Tuning a nanobody against a bacterial DnaJ domain

The target is a bacterial DnaJ domain-containing protein: KESEQIKIDKAYKLLNVSQGEELSEIKKRFKKLLYKYHPDRVYNQGQEVVDKYTLTFQSIQAAFETIQADKSTQTTLRAS

The starting binder is this nanobody, numbered sequentially along its chain: QVQLVESGGGLVQPGGSLRLSCVASGFPSSDTATNWFRQAPGKEREFVAGVLDDEGYTYYADSVKGRFTVSRDDAKNTVYLQMNSLKPEDTGVYYCKRTYLLTGASLWGQGTQVTVSS

A model of the two together, with the target as the first chain:
């Protein structure tokens, strides 16, 4: 069981970015991490290695989606 | 239609150099990576080197680190692989692959033969 805030905190930590950073800068780090863990990088190193990279790649994608949603919520709350 | 065309392969002596080109026709995307692979006879295709297009972030297989360099010419929509200090074990067909990171779609070039032989 995991609270929504814990999921949000983990997403920022996974991408090694802070909540105060602009989404455009976060996207740059997201793309670098996505490329670093792209399964193509380990294409011929065996299925176990490919699977590990694929899982990490998917986690990075999910973290960025969480951050996008959080940024949208922050913008709404701050526009009071 | 989007296409990738490799060129620059050939026969070279050990210690020599070659520069491969991967020319993309169609529009480039800021969310793409261009990777070089190679395949020697009787072996599986392996990652060699690549670049995250707009950021310029590069990555190299350990076997080519320090000898090969990836670069880009955005005006020509071209990615280069500069191969220096070539060894016989670098022999193979070299392919470029462009991957659209957010969709997972990818496109392969046709390959260019590199032969390193004394």
């Amino acid at each position: 069981k995991e609270s929504e805030q814990i999921k949000i905190d983990k997403a920022y930590k996974l991408l090694n970015v802070s909540q105060g950073e602009e989404l455009s800068e976060i996207k740059k780090r997201f793309k670098k991490l996505l490329y670093k863990y792209h399964p193509d990088r380990v294409y011929n190193q065996g299925q176990e290695v490919v699977d590990k990279y694929t899982l990490t790649f998917q986690s990075i994608q999910a973290a960025f989606e969480t951050i996008q949603a959080d940024k949208s919520t922050q913008t709404t709350l701050r526009a009071s | 239609q989007v296409q990738l065309v490799e060129s620059g392969g050939g026969l070279v002596q050990p210690g020599g150099s070659l520069r491969l080109s991967c020319v993309a026709s169609g529009f480039p995307s800021s969310d793409t990576a261009t990777n070089w692979f190679r395949q020697a006879p009787g072996k599986e295709r392996e990652f060699v080197a690549g670049v995250l297009d707009d950021e310029g972030y590069t990555y190299y297989a350990d076997s080519v680190k320090g000898r090969f360099t990836v670069s880009r010419d955005d005006a020509k929509n071209t990615v280069y692989l500069q191969m220096n200090s070539l060894k016989p074990e670098d022999t193979g067909v070299y392919y470029c692959k462009r991957t659209y990171l957010l969709t997972g779609a990818s496109l392969w070039g046709q390959g260019t033969q590199v032969t390193v032989s004394s």

All structures and binding effects here come from computation, not from measurement.

Computationally, the binder carrying A33S, a swap in CDR1, binds better than the starting design. The binder's Ala33 rests against the target's Tyr35. Serine keeps that contact, and its hydroxyl allows a hydrogen bond to the target's His38 for little extra bulk. Other hydrogen bonds appear too: binder Asn35 to target Asp40, and backbone bonds from binder Arg45 to target Asn44 and from binder Leu101 to target Gln61. This variant becomes the baseline.

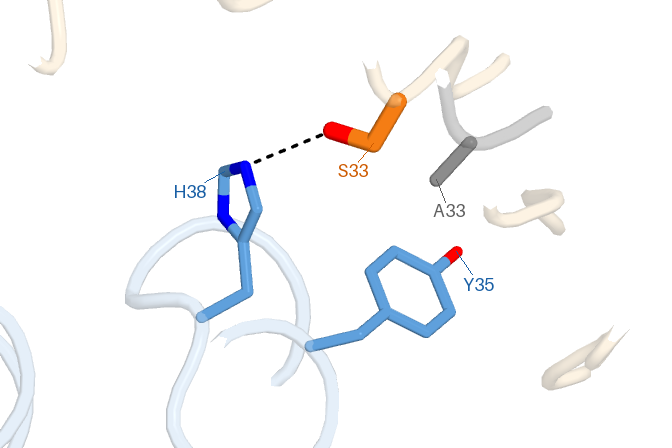
A33S beside the target's Tyr35 and His38, with the old side chain in gray, the new one in orange and target residues in blue. In every panel, a dashed line is a polar contact in that particular model; the description keeps to bonds found in a majority of the models.

In the L101W variant, predicted binding is much weaker than in the baseline. This CDR3 position touches the target's Lys31 and Leu34 and makes the backbone hydrogen bond to Gln61 with either side chain. What disappears is the salt bridge from the binder's Asp31 to the target's Lys31, so the large indole may be disturbing its surroundings. Leucine stays.

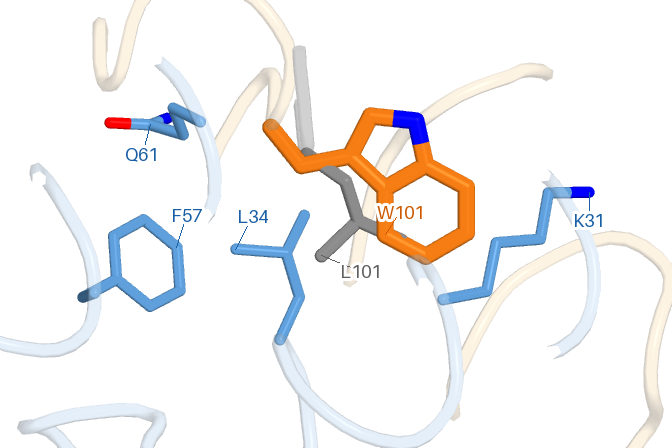
L101W with the target's Lys31, Leu34, Phe57 and Gln61.

If N35D goes ahead in CDR1, the baseline is expected to be the better binder by a wide margin. The binder's Asn35 hydrogen-bonds to the target's Tyr35 and Asp40, while aspartate keeps only the bond to Tyr35. A likely cause is that an amide able to donate to Asp40 has become a carboxylate that repels it. The binder's Ser33, Arg45 and Phe47 also lose contacts, and the swap is dropped.

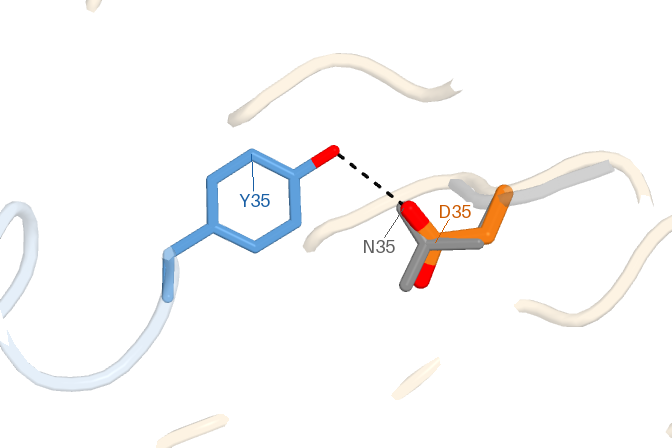
N35D near the target's Tyr35, with the old binder laid onto the new pose.

Consider E55D in CDR2, which sharply worsens modelled binding. The binder's Glu55 only grazes the target's Lys28, and the shorter aspartate forms a salt bridge with Lys32. But the hydrogen bonds from binder Ser33 to target His38 and from binder Asn35 to target Asp40 vanish, as does the contact of binder Phe37 with target Tyr43. The new charge pair apparently cannot pay for those losses, and glutamate remains.

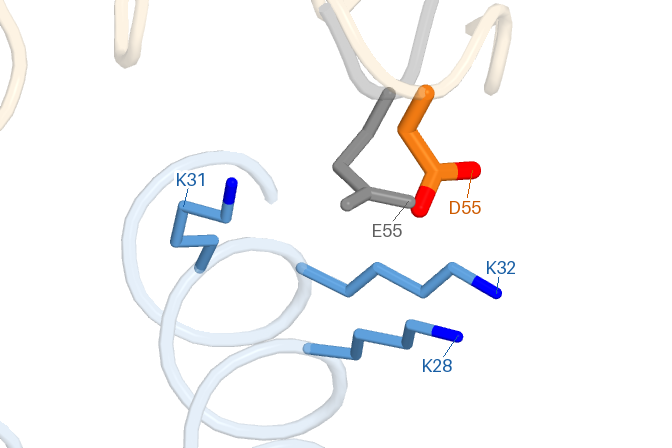
E55D with the target's Lys28, Lys31 and Lys32.

Introduced into CDR1, D31W is a predicted setback for binding. The binder's Asp31 forms salt bridges with the target's Lys27 and Lys31. Tryptophan lies against both lysines and reaches the target's Phe30 and Phe64, but it cannot pair with their charges. Binder Ser33 also lets go of target His38, and binder Leu101 of target Lys31. Charge seems to suit this spot better than extra surface, so aspartate stays.

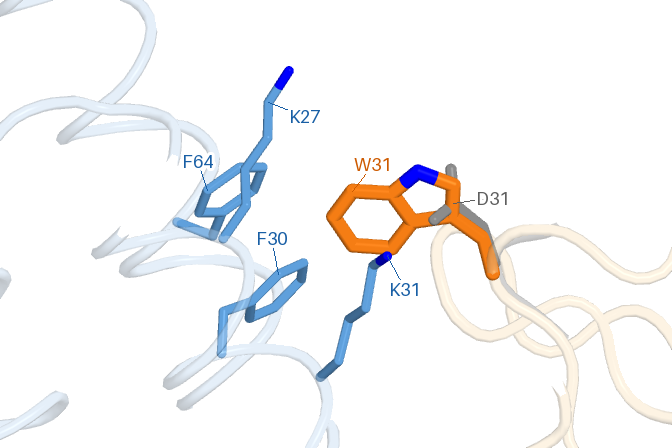
D31W among the target's Lys27, Phe30, Lys31 and Phe64.

By computation, the binder carrying T103S in CDR3 compares very poorly with the baseline. The binder's Thr103 just brushes the target's Gln61, and serine makes no lasting contact. Farther off, binder Ser33, Arg45 and Phe47 lose contacts with target His38, Asn44 and Asp40, respectively. The local change hardly explains so large an effect, though threonine's branched side chain may help shape the loop. The swap is discarded.

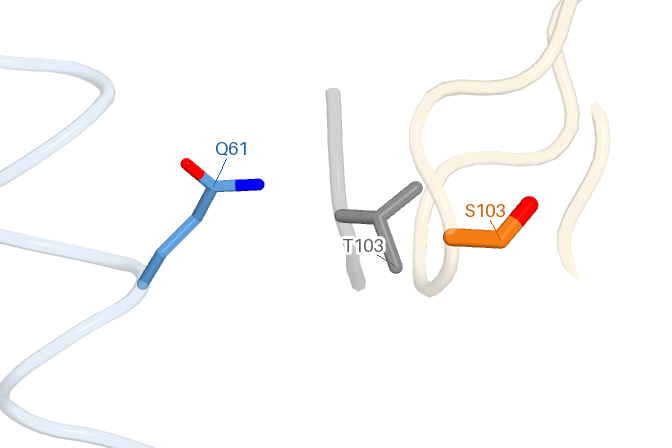
T103S near the target's Gln61.

In the L52F variant, the modelled bond with the target is stronger than in the baseline. In CDR2, the binder's Leu52 sits against the target's Lys31, Lys32 and Tyr35. Phenylalanine keeps Tyr35 and trades the lysines for His38 and Arg41, whose flat side chains plausibly suit an aromatic ring. Binder Thr58 gains a backbone hydrogen bond to target Tyr35. There are costs: binder Ser33 and Asn35 lose their contacts with that tyrosine, and binder Phe47 leaves target Arg41. The new baseline carries A33S and L52F.

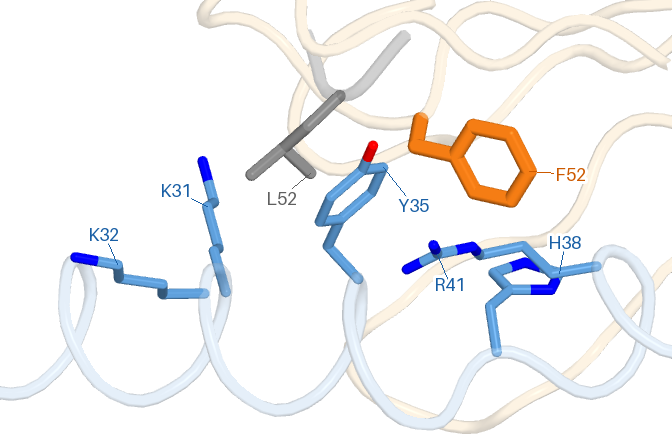
L52F with the target's Lys31, Lys32, Tyr35, His38 and Arg41.

If T103Y is made, the baseline is predicted to remain the better binder. Tyrosine, like the threonine it replaces in CDR3, only skims the target's Gln61, and the binder's Asp31 stops nestling against the target's Lys31. Both a smaller and a larger side chain have now fared worse, which fits a role for threonine in loop shape without establishing it. Threonine is kept.

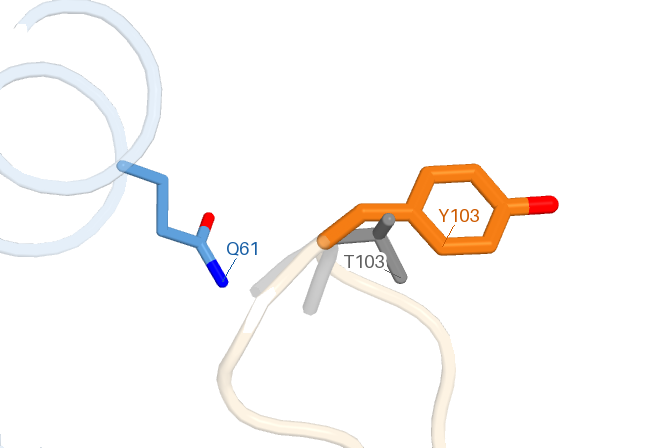
T103Y near the target's Gln61.

Take L101Y, which greatly weakens predicted binding. In this baseline, the binder's Leu101 touches the target's Leu34 and holds the backbone hydrogen bond to Gln61. Tyrosine retains both and adds the target's Phe30 and Phe57, yet binder Asp31 loses its close fit against target Lys31. As with tryptophan, a ring here comes with a disturbance at that lysine, and the swap is set aside.

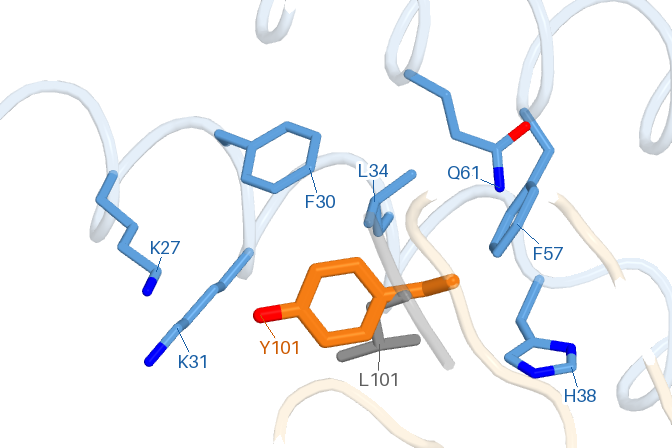
L101Y with target residues including Phe30, Lys31, Leu34, Phe57 and Gln61.

Placed in CDR3, L102P is a major computed setback. The binder's Leu102 lies against the target's Phe30 and Phe64, a natural hydrophobic match. Proline loses both and is left with a glancing touch on Gln61, and its ring also restricts the backbone. Binder Tyr59 picks up target Tyr35 and binder Leu101 picks up target Phe57, while binder Asp31 fits less closely against target Lys31. Leaving the phenylalanines is probably the main cost, and leucine stays.

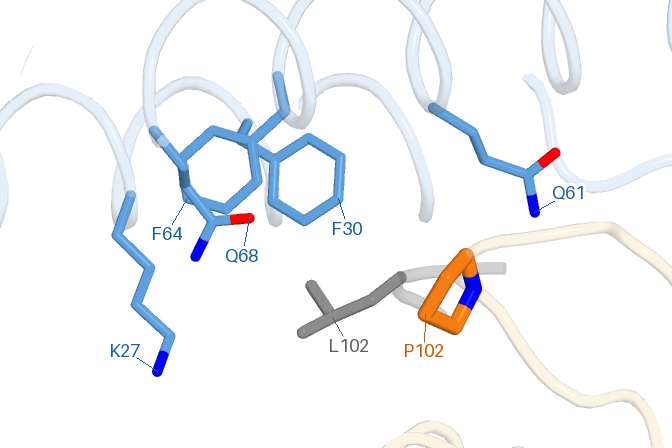
L102P with the target's Lys27, Phe30, Gln61, Phe64 and Gln68.

Computationally, the binder carrying F52Y binds less well than the baseline. The binder's Phe52 contacts the target's Tyr35, His38 and Arg41, whereas tyrosine contacts Lys32 and Tyr35, much as leucine did. The added hydroxyl may not fit beside His38 and Arg41. New contacts from binder Tyr59 to target Tyr35 and from binder Lys97 to target Asp40 do not make up the difference, so phenylalanine remains.

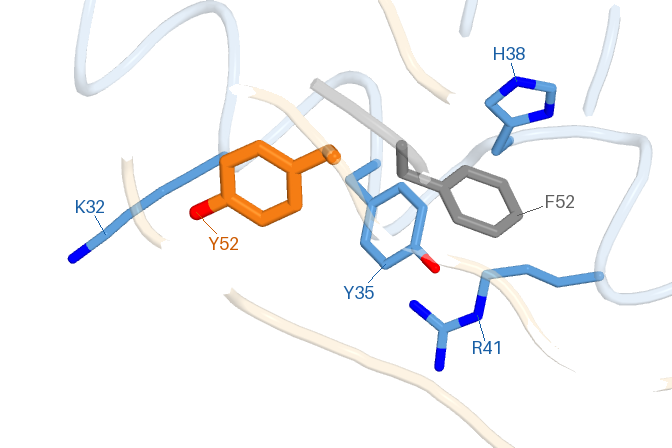
F52Y with the target's Lys32, Tyr35, His38 and Arg41.

In the Y57R variant, predicted binding is stronger than in the baseline. The binder's Tyr57, in CDR2, leans on the target's Tyr35. Arginine keeps that contact and extends to the target's Lys32, while binder Phe52 gains target Asp40. A positive charge beside a lysine is no obvious advantage, so the benefit more likely comes from the long side chain's fit against Lys32 and the tyrosine ring. Y57R joins A33S and L52F in the baseline.

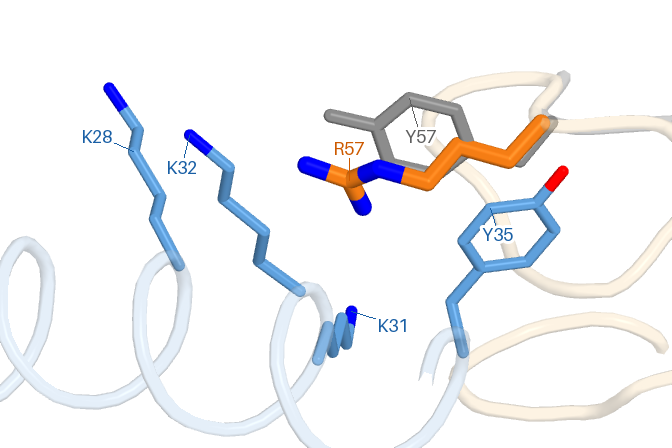
Y57R with the target's Lys28, Lys31, Lys32 and Tyr35.

If L102I goes ahead, the baseline is expected to be roughly matched as a binder. Isoleucine touches the target's Phe30 and Phe64 just as leucine does, suggesting that this CDR3 site accepts either branching pattern in a hydrophobic side chain of this size. With no clear gain, the baseline keeps leucine.

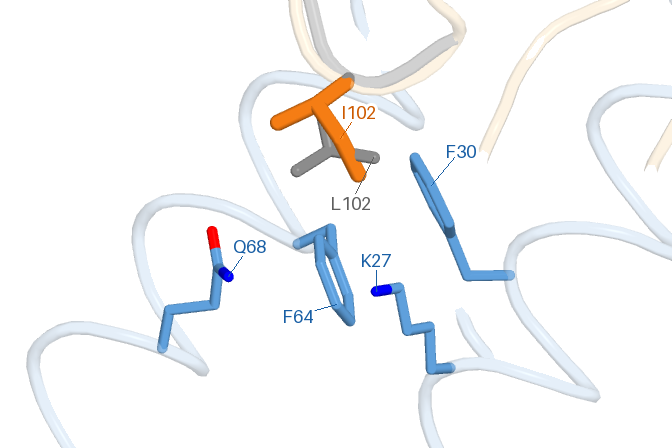
L102I with the target's Lys27, Phe30, Phe64 and Gln68.

Consider L101F, which worsens modelled binding. Phenylalanine preserves leucine's contact with the target's Leu34 and the backbone hydrogen bond to Gln61, and it adds the target's Phe30 and Lys31. No contact is lost, so the contacts alone do not explain the decline. Still, every aromatic tried here trails leucine, which suggests that a smaller, nonaromatic side chain fits best. The baseline is unchanged.

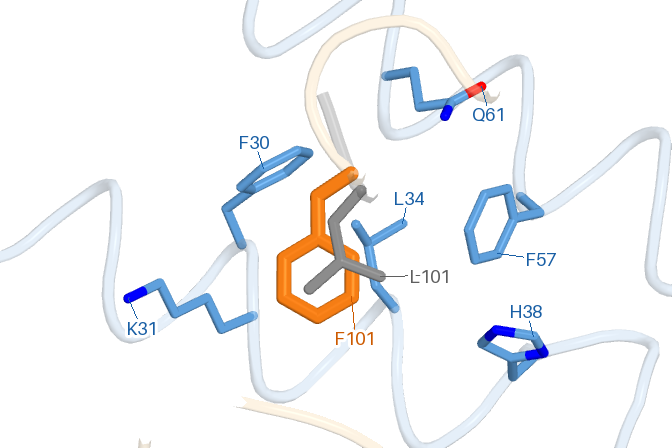
L101F with target residues including Phe30, Lys31, Leu34, Phe57 and Gln61.

Introduced into this binder, L102T is a predicted step back. Threonine still touches the target's Phe30 but no longer reaches Phe64, and it brings a hydroxyl to a greasy patch. That completes a consistent pattern: isoleucine keeps both rings and holds level, threonine keeps only Phe30 and slips, and proline keeps neither and falls far. Leucine stays.

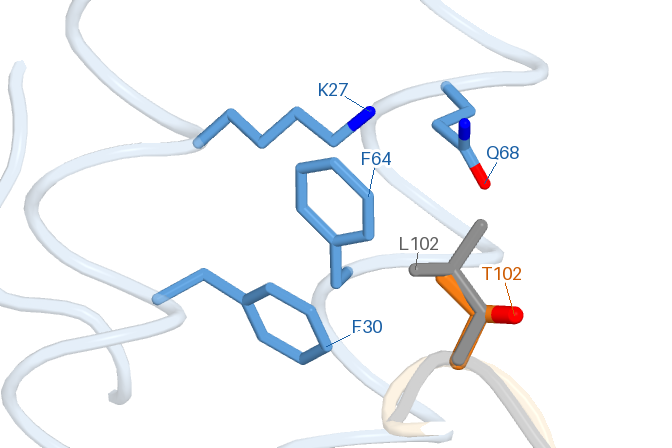
L102T with the target's Lys27, Phe30, Phe64 and Gln68.

By computation, the binder carrying Y59F in CDR2 binds about as well as the baseline. Either ring rests against the target's Arg41, so the hydroxyl of the binder's Tyr59 appears to contribute little. The swap is not carried forward.

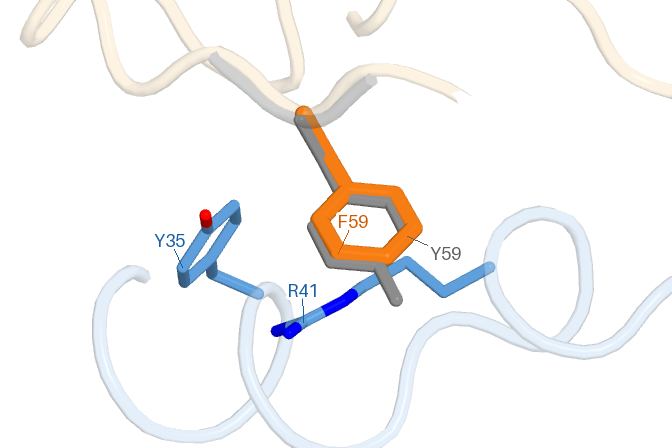
Y59F with the target's Tyr35 and Arg41.

The best design overall combines A33S, L52F and Y57R. It is predicted to bind far better than the starting nanobody, with a confidently modelled interface.

Its sequence is: QVQLVESGGGLVQPGGSLRLSCVASGFPSSDTSTNWFRQAPGKEREFVAGVFDDEGRTYYADSVKGRFTVSRDDAKNTVYLQMNSLKPEDTGVYYCKRTYLLTGASLWGQGTQVTVSS

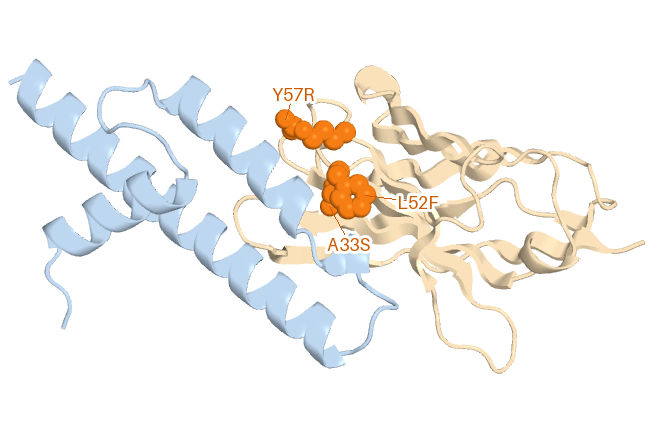
The whole final complex, with the target in pale blue, the binder in pale orange and the side chains that differ from the start as orange spheres.

So what does this target want? Around its Tyr35, His38, Asp40 and Arg41, the predictions favor a close fit of polar groups and rings. On the binder, that means a small hydroxyl at position 33, a neutral amide at 35, phenylalanine at 52, arginine at 57 and either tyrosine or phenylalanine at 59. The target's Lys27 and Lys31 are best met by a negative charge at binder position 31. In CDR3, the predictions favor leucine at 101 against the target's Leu34, leucine or isoleucine at 102 against its Phe30 and Phe64, and threonine at 103.

The final model also relies on binder positions that were never varied. Asp54 pairs with the target's Lys31, Lys97 pairs with its Asp40, and Thr58 makes a backbone hydrogen bond to its Tyr35. The framework residues Phe37, Arg45 and Phe47 cover the target's Asp40, Tyr43 and Asn44.

The predictions argue against an acid at binder position 35, aromatics at 101, proline or threonine at 102, tryptophan at 31, a ring hydroxyl at 52 and shortening Glu55. They also advise caution about judging a swap by its own contacts, since several side chains here touch more of the target while predicted binding gets worse.